A glutamate sits in a loop at one side of our binding site, on a surface where acidic side chains mingle with hydrophobic ones. It belongs to our target, a carrier domain-containing protein, of which we may be seeing just one domain. Every structure and binding change here comes from computation, and none has been measured.

Here is the target: MSEFTQRELADKLRECAGESEGMDVADEAALDTPFIELGYDSLALLQVTGVIKREYGVELSDDAVVEAETPRLLLKMINTNLPDAA

And here is our starting binder, an antibody Fv: VH: QVQLVQSGAEVKKPGASVKVSCKASGYTFTEYAINWMRQAPGQGLEWMGWIRAKSGKTTYADKFQGRVTFTLDTSISTAYMELSRLRSDDTAVYYCARLYQLDGKLDYWGQGTLVTVSS VL: DVVMTQSPLSLPVTLGQPASISCRSSQSLASSESLNFLHWYLQKPGQSPQLLIKLASKRASGVPDRFSGSGSGTDFTLKISRVEAEDVGVYYCMQNIHGRGTFGQGTKLEIK

Backbone model:
């Protein structure tokens, strides 16, 4: 796996936590919009990242997840922790 | 450096309203919420609610619903709390604090504003 | 509303000795996976409250490591391993698991 994408994040959020508020998480403007303003609280984020951890083998602490204020920060954290694809 | 500076002490009569300001500096104002609390003399802290600085969305404690209003002026990074129909038991120090909603912490607090309600 | 109950309400301690403060909630403060939305604040005499511990166990920046938080669900504890004169004040636990806050009554720590 080379990269976990913004589209994949948007799909997982919709699937696990429901539709966003105001804009689609896949929109470029959403990358820097705080999750709370997109309608996702910490419970929703922990749910979705729990699924991502299990499906993609990513090691993420719950503490680290709540520090990722925006989709851009969360995507960076996920991609930094993806298993080696060598 | 993050700083929240509140307006000065107020003396009010019962039935009046008071509006307390909270001016933020040292961070991007729209990335956080502002939470309001109060503390009556010799008593504990009491949560009043919050306002999101970007959207203006509010939540009020049930006790204050209908009497308190939170507003913003984002052009000067300032939040306001207005409490109407004041009673003597509204005498308290009122605090604003910065709220990061994903973890729930109140990491920076204003200096407090004493509001005294007396006949 | 979630009710927060602290004990003791008054805590005289000898300098250099440990102190322990309990906080109980009427409802679980745990998220679905792990985090507990319970925070500890210290209000020193004449000052605004300051954050000590977030999420039950995470020390805020600049907080000495003699402060530690523990617990989950409905039962939480703040410990001070060796009380210093600067630790005097009122300690509050606070929950906001559902975005609506509630403070405990406060525990006044004094040097005896």
């Amino acid at each position: 796996m080379s990269e976990f994408t913004q589209r994949e994040l948007a799909d997982k959020l919709r699937e696990c936590a429901g539709e966003s508020e105001g804009m689609d998480v896949a929109d470029e403007a959403a990358l820097d919009t705080p999750f709370i303003e997109l309608g996702y609280d910490s419970l929703a984020l922990l749910q979705v990242t729990g699924v991502i951890k299990r499906e993609y083998g990513v090691e993420l602490s719950d503490d680290a997840v709540v520090e990722a204020e925006t989709p851009r920060l969360l995507l960076k954290m996920i991609n930094t922790n993806l298993p080696d694809a060598a | 450096q993050v700083q929240l500076v509140q307006s000065g002490a107020e003396v009010k009569k019962p039935g009046a309203s008071v509006k307390v300001s909270c001016k933020a500096s040292g961070y991007t104002f729209t990335e956080y919420a502002i939470n309001w609390m109060r503390q009556a003399p010799g008593q504990g802290l009491e949560w009043m609610g919050w306002i999101r600085a970007k959207s203006g969305k509010t939540t009020y404690a049930d006790k204050f619903q209908g009497r308190v209003t939170f507003t913003l002026d984002t052009s000067i990074s300032t939040a306001y709390m207005e409490l109407s129909r004041l009673r003597s038991d509204d005498t308290a120090v009122y605090y604003c604090a910065r709220l990061y909603q994903l973890d729930g912490k109140l990491d920076y607090w204003g200096q407090g504003t004493l509001v005294t309600v007396s006949s | 509303d979630v009710v927060m109950t602290q004990s003791p309400l008054s805590l005289p301690v000898t300098l250099g000795q440990p102190a322990s403060i309990s906080c109980r909630s009427s409802q679980s403060l745990a998220s679905s996976e792990s985090l507990n939305f319970l925070h500890w604040y210290l209000q020193k005499p004449g000052q605004s409250p300051q954050l000590l511990i977030k999420l039950a166990s995470k020390r805020a920046s600049g907080v000495p490591d003699r402060f530690s938080g523990s617990g989950s669900g409905t039962d939480f504890t703040l410990k001070i391993s060796r009380v210093e004169a600067e630790d005097v004040g009122v300690y509050y636990c606070m929950q906001n698991i559902h975005g609506r806050g509630t403070f405990g009554q406060g525990t006044k720590l004094e040097i005896k």

HC and LC mark the binder's heavy and light chains, and numbering runs sequentially along each chain. That loop glutamate is target Glu69. Each round mutates the best design so far, which we call the template.

## Round 1: HC Arg52Gln+Lys54Val

We begin in CDR-H2, where HC Arg52 hydrogen-bonds to the backbone of target Ile36, and both it and HC Lys54 lean on target Glu37. In the Arg52Gln+Lys54Val variant, the predicted interaction with the target is weakened. No reliable pose emerges. Losing positive charges beside a glutamate may hurt, but we cannot separate the two mutations.

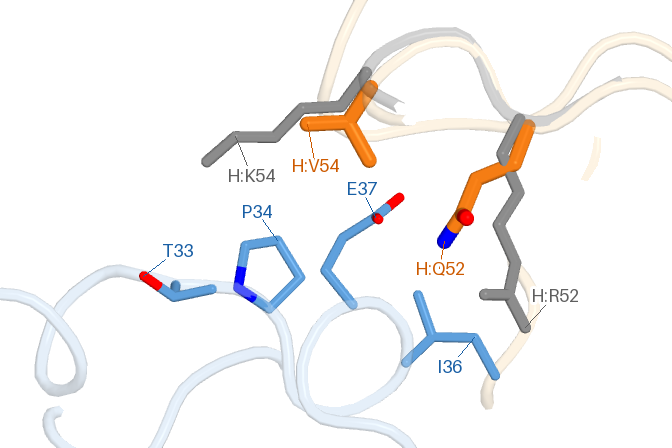
HC Arg52Gln+Lys54Val is laid onto the template's pose, with old side chains gray, new ones orange, and target Thr33, Pro34, Ile36 and Glu37 blue. These views use one predicted model apiece and draw its polar contacts as dashes; the text counts only contacts that most of the models share.

## Round 2: HC Lys54Tyr+Leu102Gln

HC Lys54 touches target Glu37, while HC Leu102, in CDR-H3, rests against target Asp41, Ser42 and Leu45. Carrying Lys54Tyr+Leu102Gln, the design is predicted to be a weaker binder than the template. Its contacts are uncertain. A polar amide may suit target Leu45 poorly, though either mutation could be responsible.

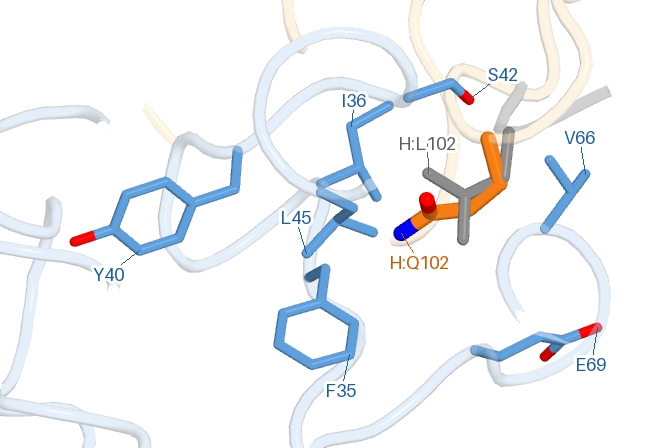
HC Leu102Gln appears among target Ile36, Ser42, Leu45 and Val66.

## Round 3: LC Ser31Tyr+Leu35Arg

Over in CDR-L1, LC Ser31 grazes target Leu43 and Leu46, and LC Leu35 lies against target Leu46 and Asp62. With Ser31Tyr+Leu35Arg introduced, the computed affinity falls. The variant cannot be placed with confidence. Perhaps tyrosine crowds the site, or arginine gives up a useful hydrophobic contact.

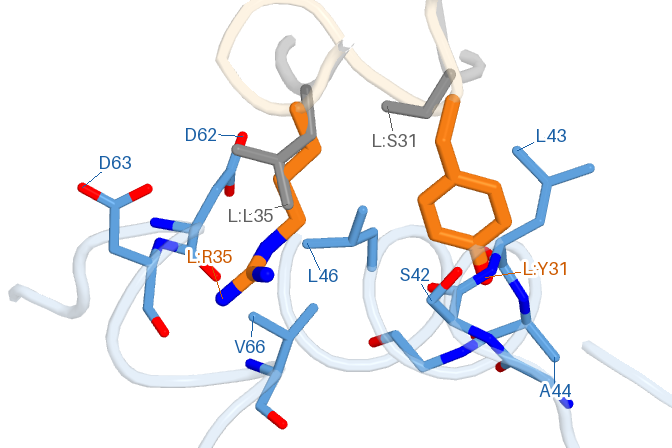
LC Ser31Tyr+Leu35Arg is overlaid on the template's pose near target Leu43, Leu46 and Asp62.

## Round 4: LC Leu35Ile

Now LC Leu35, the neighbor of target Leu46 and Asp62, changes alone. Against the template, Leu35Ile likely loses on predicted binding. We have no dependable structure, but isoleucine matches leucine in size and is similarly hydrophobic, so the position of the branch probably matters.

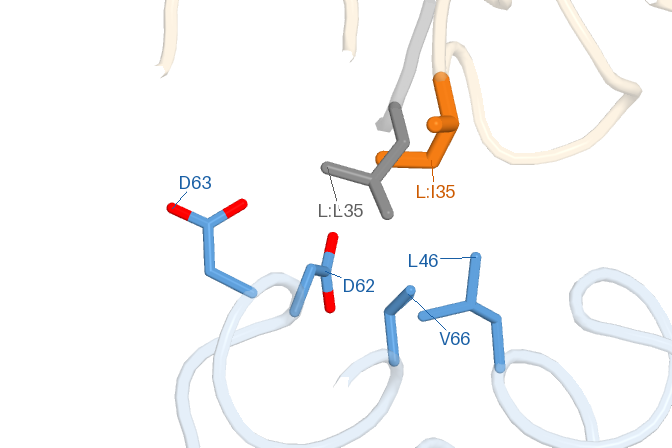
LC Leu35Ile is shown with target Leu46, Asp62, Asp63 and Val66.

## Round 5: HC Glu31Thr+Lys54Tyr

HC Glu31, in CDR-H1, holds its negative charge close to target Glu69, and HC Lys54 touches target Glu37. In the Glu31Thr+Lys54Tyr variant, the modelled interaction is strengthened, and this becomes our template.

HC Thr31 now hydrogen-bonds to target Glu69. HC Tyr54 hydrogen-bonds to target Thr33 and spreads against it, Pro34 and Glu37. Relieved repulsion and broader packing could both contribute. The same tyrosine was part of the losing pair in round 2, so it does not guarantee a gain.

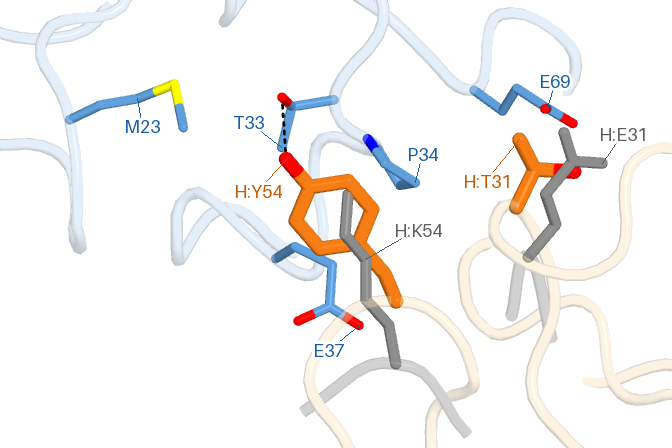
HC Glu31Thr+Lys54Tyr is shown with target Thr33, Pro34, Glu37 and Glu69.

## Round 6: HC Gln101Ile

In CDR-H3, HC Gln101 rests on target Ile36. Carrying Gln101Ile, the design is expected to bind far more weakly than the template. There is no trustworthy pose, and the old contact does not explain the loss. Branching next to the backbone may disturb the loop.

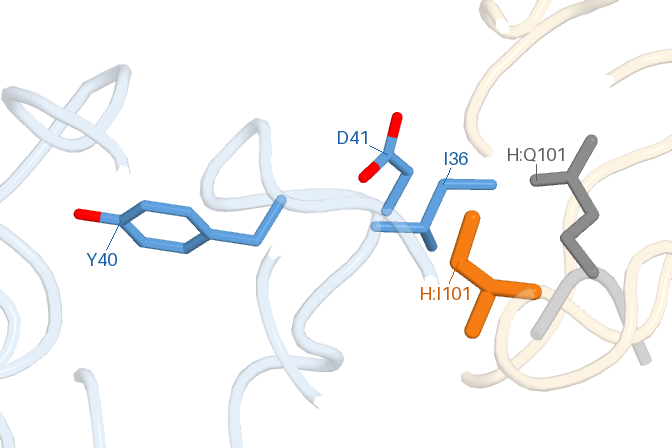
HC Gln101Ile appears beside target Ile36, Tyr40 and Asp41.

## Round 7: HC Ser55Asn

Back in CDR-H2, HC Ser55 hydrogen-bonds to target Glu37. With Ser55Asn introduced, predicted affinity falls sharply. The new geometry is unresolved. Asparagine can also donate hydrogen bonds, so serine's short reach may be what suits this spot.

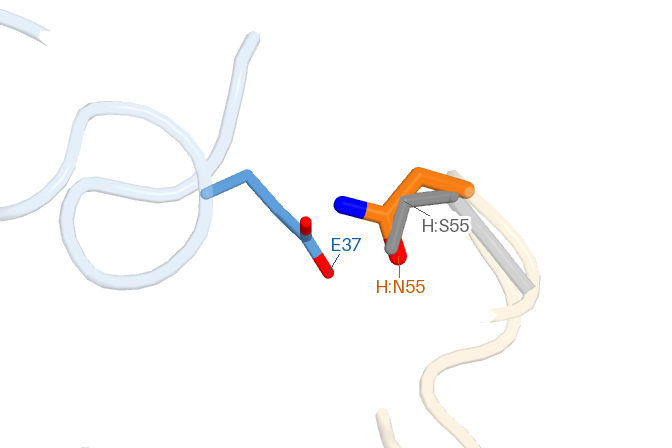
HC Ser55Asn is laid onto the template's pose beside target Glu37.

## Round 8: HC Ser55Ala+Tyr100Phe

Here we remove two hydroxyls. HC Ser55 bonds to target Glu37, while HC Tyr100, in CDR-H3, lies along target Val66, Glu67 and Glu69 and hydrogen-bonds to their backbone. Against the template, Ser55Ala+Tyr100Phe likely loses heavily on computed binding. No clear pose results. Lost hydrogen bonds are a plausible cause, but we cannot say at which position.

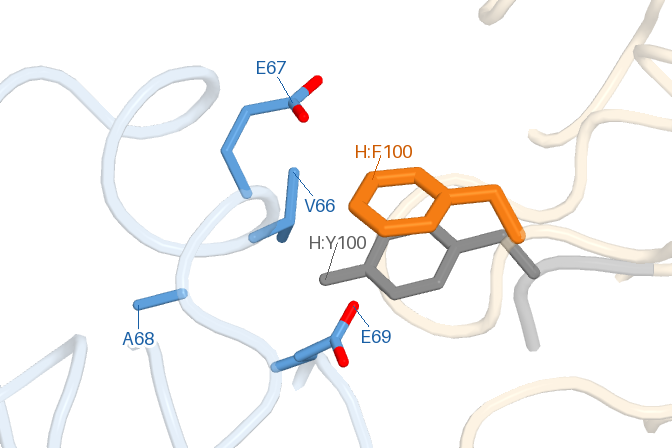
HC Tyr100Phe is overlaid on the template's pose along target Val66, Glu67, Ala68 and Glu69.

## Round 9: HC Tyr100Ile

This time HC Tyr100 changes alone, giving up the ring that meets target Val66, Glu67 and Glu69. In the Tyr100Ile variant, the predicted interaction is weakened. Its placement is uncertain, so we can only suggest that isoleucine surrenders tyrosine's contacts without finding a good fit of its own.

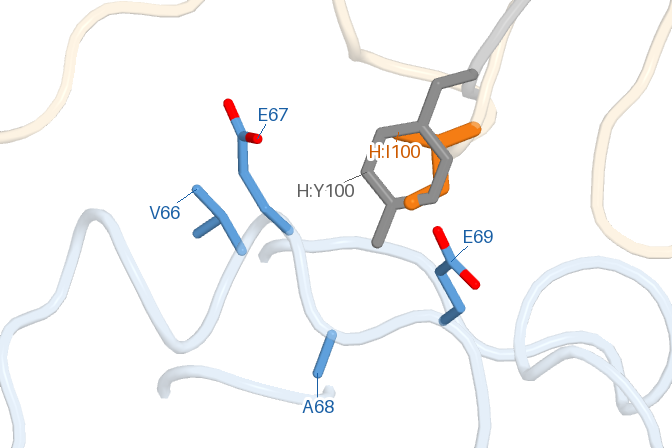
HC Tyr100Ile is shown with target Val66, Glu67, Ala68 and Glu69.

## Round 10: HC Thr31Phe+Leu102Tyr

HC Thr31 hydrogen-bonds to target Glu69, and in this template HC Leu102 touches target Asp41, Leu45 and Glu69. Carrying Thr31Phe+Leu102Tyr, the design is predicted to be a much weaker binder. We get no reliable view of its contacts. Phenylalanine cannot keep threonine's side-chain hydrogen bonding, and either ring may be too bulky.

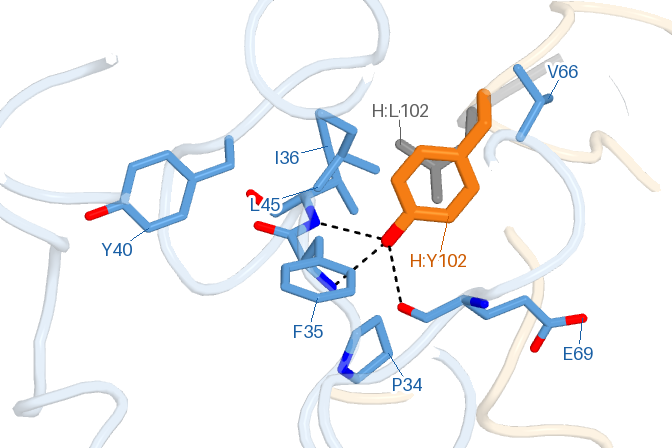
HC Leu102Tyr appears among target Phe35, Ile36, Leu45, Val66 and Glu69.

## Round 11: HC Asp103Asn

HC Asp103, in CDR-H3, sits near the like charge of target Glu67. With Asp103Asn introduced, modelled affinity falls steeply. No convincing pose is found, and the old contacts offer no explanation, since removing the charge should ease repulsion. The amide may fit this loop poorly.

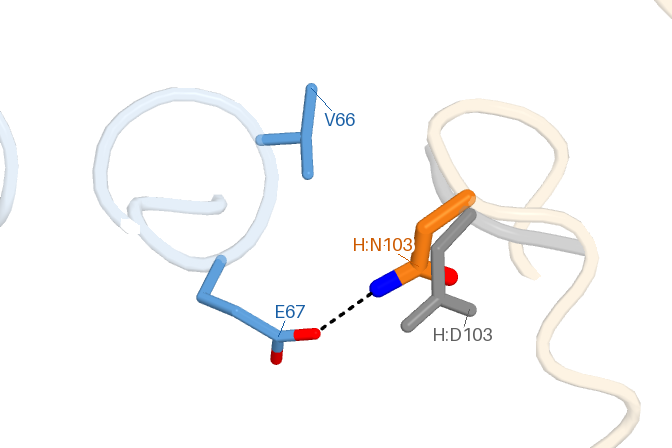
HC Asp103Asn is shown beside target Val66 and Glu67.

## Round 12: HC Tyr100Val

We return to HC Tyr100 and its hydrogen bonds to the backbone of target Val66, Glu67 and Glu69. Against the template, Tyr100Val likely wins on predicted binding by a wide margin, and we carry it forward.

HC Val100 touches only target Glu69, but look at its neighbors. HC Thr31 and Tyr32 now press against that glutamate, and the backbone of HC Gln101 hydrogen-bonds to it. In exchange, packing is lost between HC Arg52 and target Glu37, and between HC Gln101 and target Ile36. A compact side chain may let the loops close around target Glu69. Isoleucine, just one carbon larger, may already be too big for that.

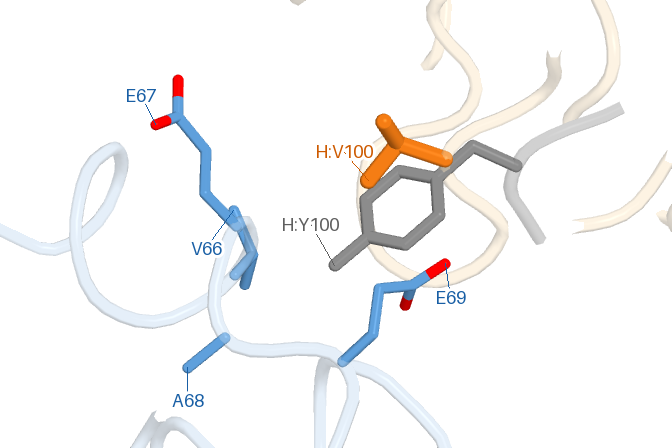
HC Tyr100Val appears alongside target Val66, Glu67, Ala68 and Glu69.

## Round 13: LC Ser31Gly

LC Ser31 now only brushes target Ser42 and Leu43. In the Ser31Gly variant, the computed interaction is essentially preserved, and the template keeps its serine. Glycine still grazes target Leu43, which suggests that the serine side chain contributes little.

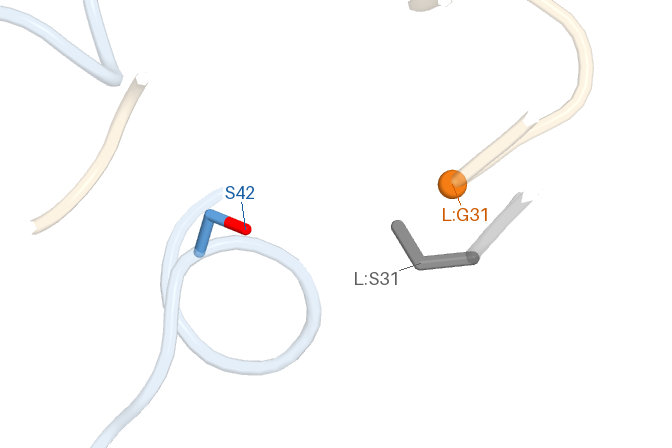
LC Ser31Gly is shown near target Ser42.

## Round 14: HC Asp103Ser

HC Asp103 lies against target Val66, still close to the negative charge of target Glu67. Carrying Asp103Ser, the design is predicted to be a stronger binder, and it becomes the template.

HC Ser103 keeps the contact with target Val66. Elsewhere, LC Leu35 gains contact with target Asp62, and LC Glu33 reaches target Leu46, though it also nears the like charge of target Asp62. HC Leu102 leaves target Phe35, and LC Lys54 loses a hydrogen bond to the backbone of target Asp63.

Charge removal alone is an incomplete explanation, because asparagine fared so badly. Serine's smaller size may matter, or the changed setting may, since asparagine was tried before HC Tyr100Val.

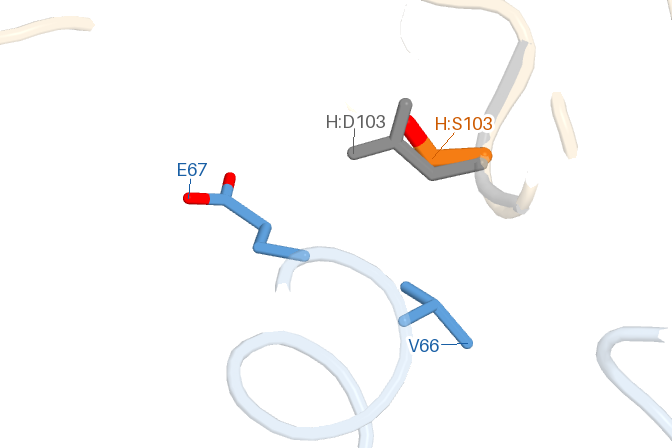
HC Asp103Ser appears beside target Val66 and Glu67.

## Round 15: HC Arg52Tyr

HC Arg52 rests on target Ile36 and forms a salt bridge with target Glu37. With Arg52Tyr introduced, predicted affinity falls. The tyrosine lies against target Pro34, Ile36 and Glu37, and HC Leu102 gains contact with target Ile36 and Ser42. That extra packing apparently does not repay the lost salt bridge.

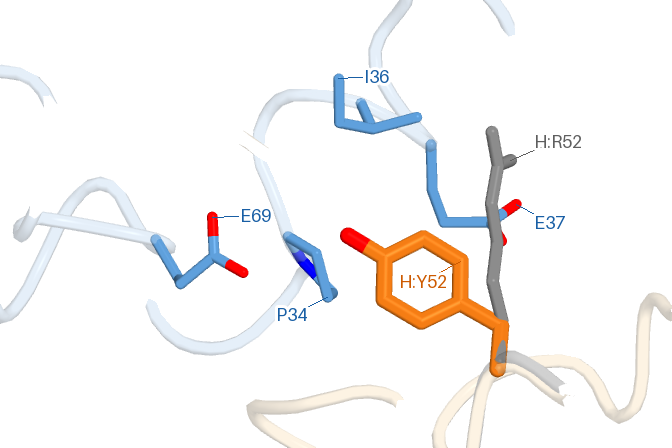
HC Arg52Tyr is shown with target Pro34, Ile36, Glu37 and Glu69.

## What this target wants

Our best design carries HC Glu31Thr+Lys54Tyr+Tyr100Val+Asp103Ser, with the light chain unchanged. It is predicted to bind far better than the start, and its interface is modelled with confidence.

Here is its sequence: VH: QVQLVQSGAEVKKPGASVKVSCKASGYTFTTYAINWMRQAPGQGLEWMGWIRAYSGKTTYADKFQGRVTFTLDTSISTAYMELSRLRSDDTAVYYCARLVQLSGKLDYWGQGTLVTVSS VL: DVVMTQSPLSLPVTLGQPASISCRSSQSLASSESLNFLHWYLQKPGQSPQLLIKLASKRASGVPDRFSGSGSGTDFTLKISRVEAEDVGVYYCMQNIHGRGTFGQGTKLEIK

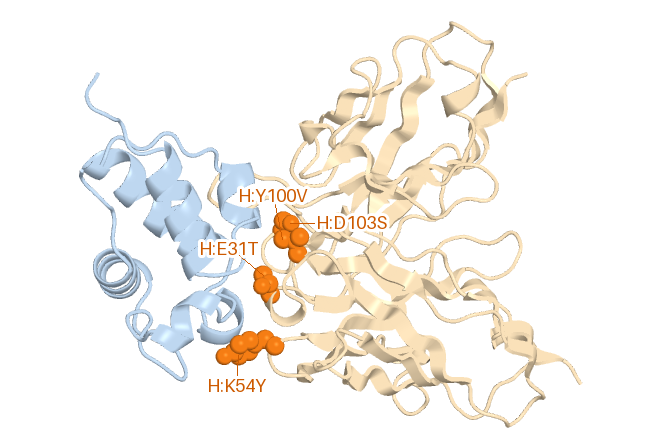
The whole final complex shows the target in pale blue and the binder in pale orange, with side chains that differ from the start as orange spheres.

The predictions favor compact, uncharged side chains around target Glu69. Valine at HC 100 does better than tyrosine or isoleucine, and in its presence the backbones of HC Gln101 and Leu102 hydrogen-bond to that glutamate. Threonine at HC 31 is favored together with tyrosine at HC 54, which covers target Thr33 and Pro34, although their shares of the gain are unknown. Near target Val66 and Glu67, the choice at HC 103 is serine.

They also favor complementary partners for the other acids. HC Arg52 and Ser55 hold target Glu37, while HC Lys105 and LC Lys54, both untested, form salt bridges with target Glu67. Leucines at HC 102 and LC 35 cover the hydrophobic patch of target Leu45, Leu46 and Val66, with the cleaner evidence at LC 35.

The predictions argue against acids at HC 31 and 103, tyrosine at HC 52, asparagine at HC 55 or 103, and isoleucine at HC 100, HC 101 or LC 35. On this surface, matching charge appears to help, but side-chain size and shape have to fit as well.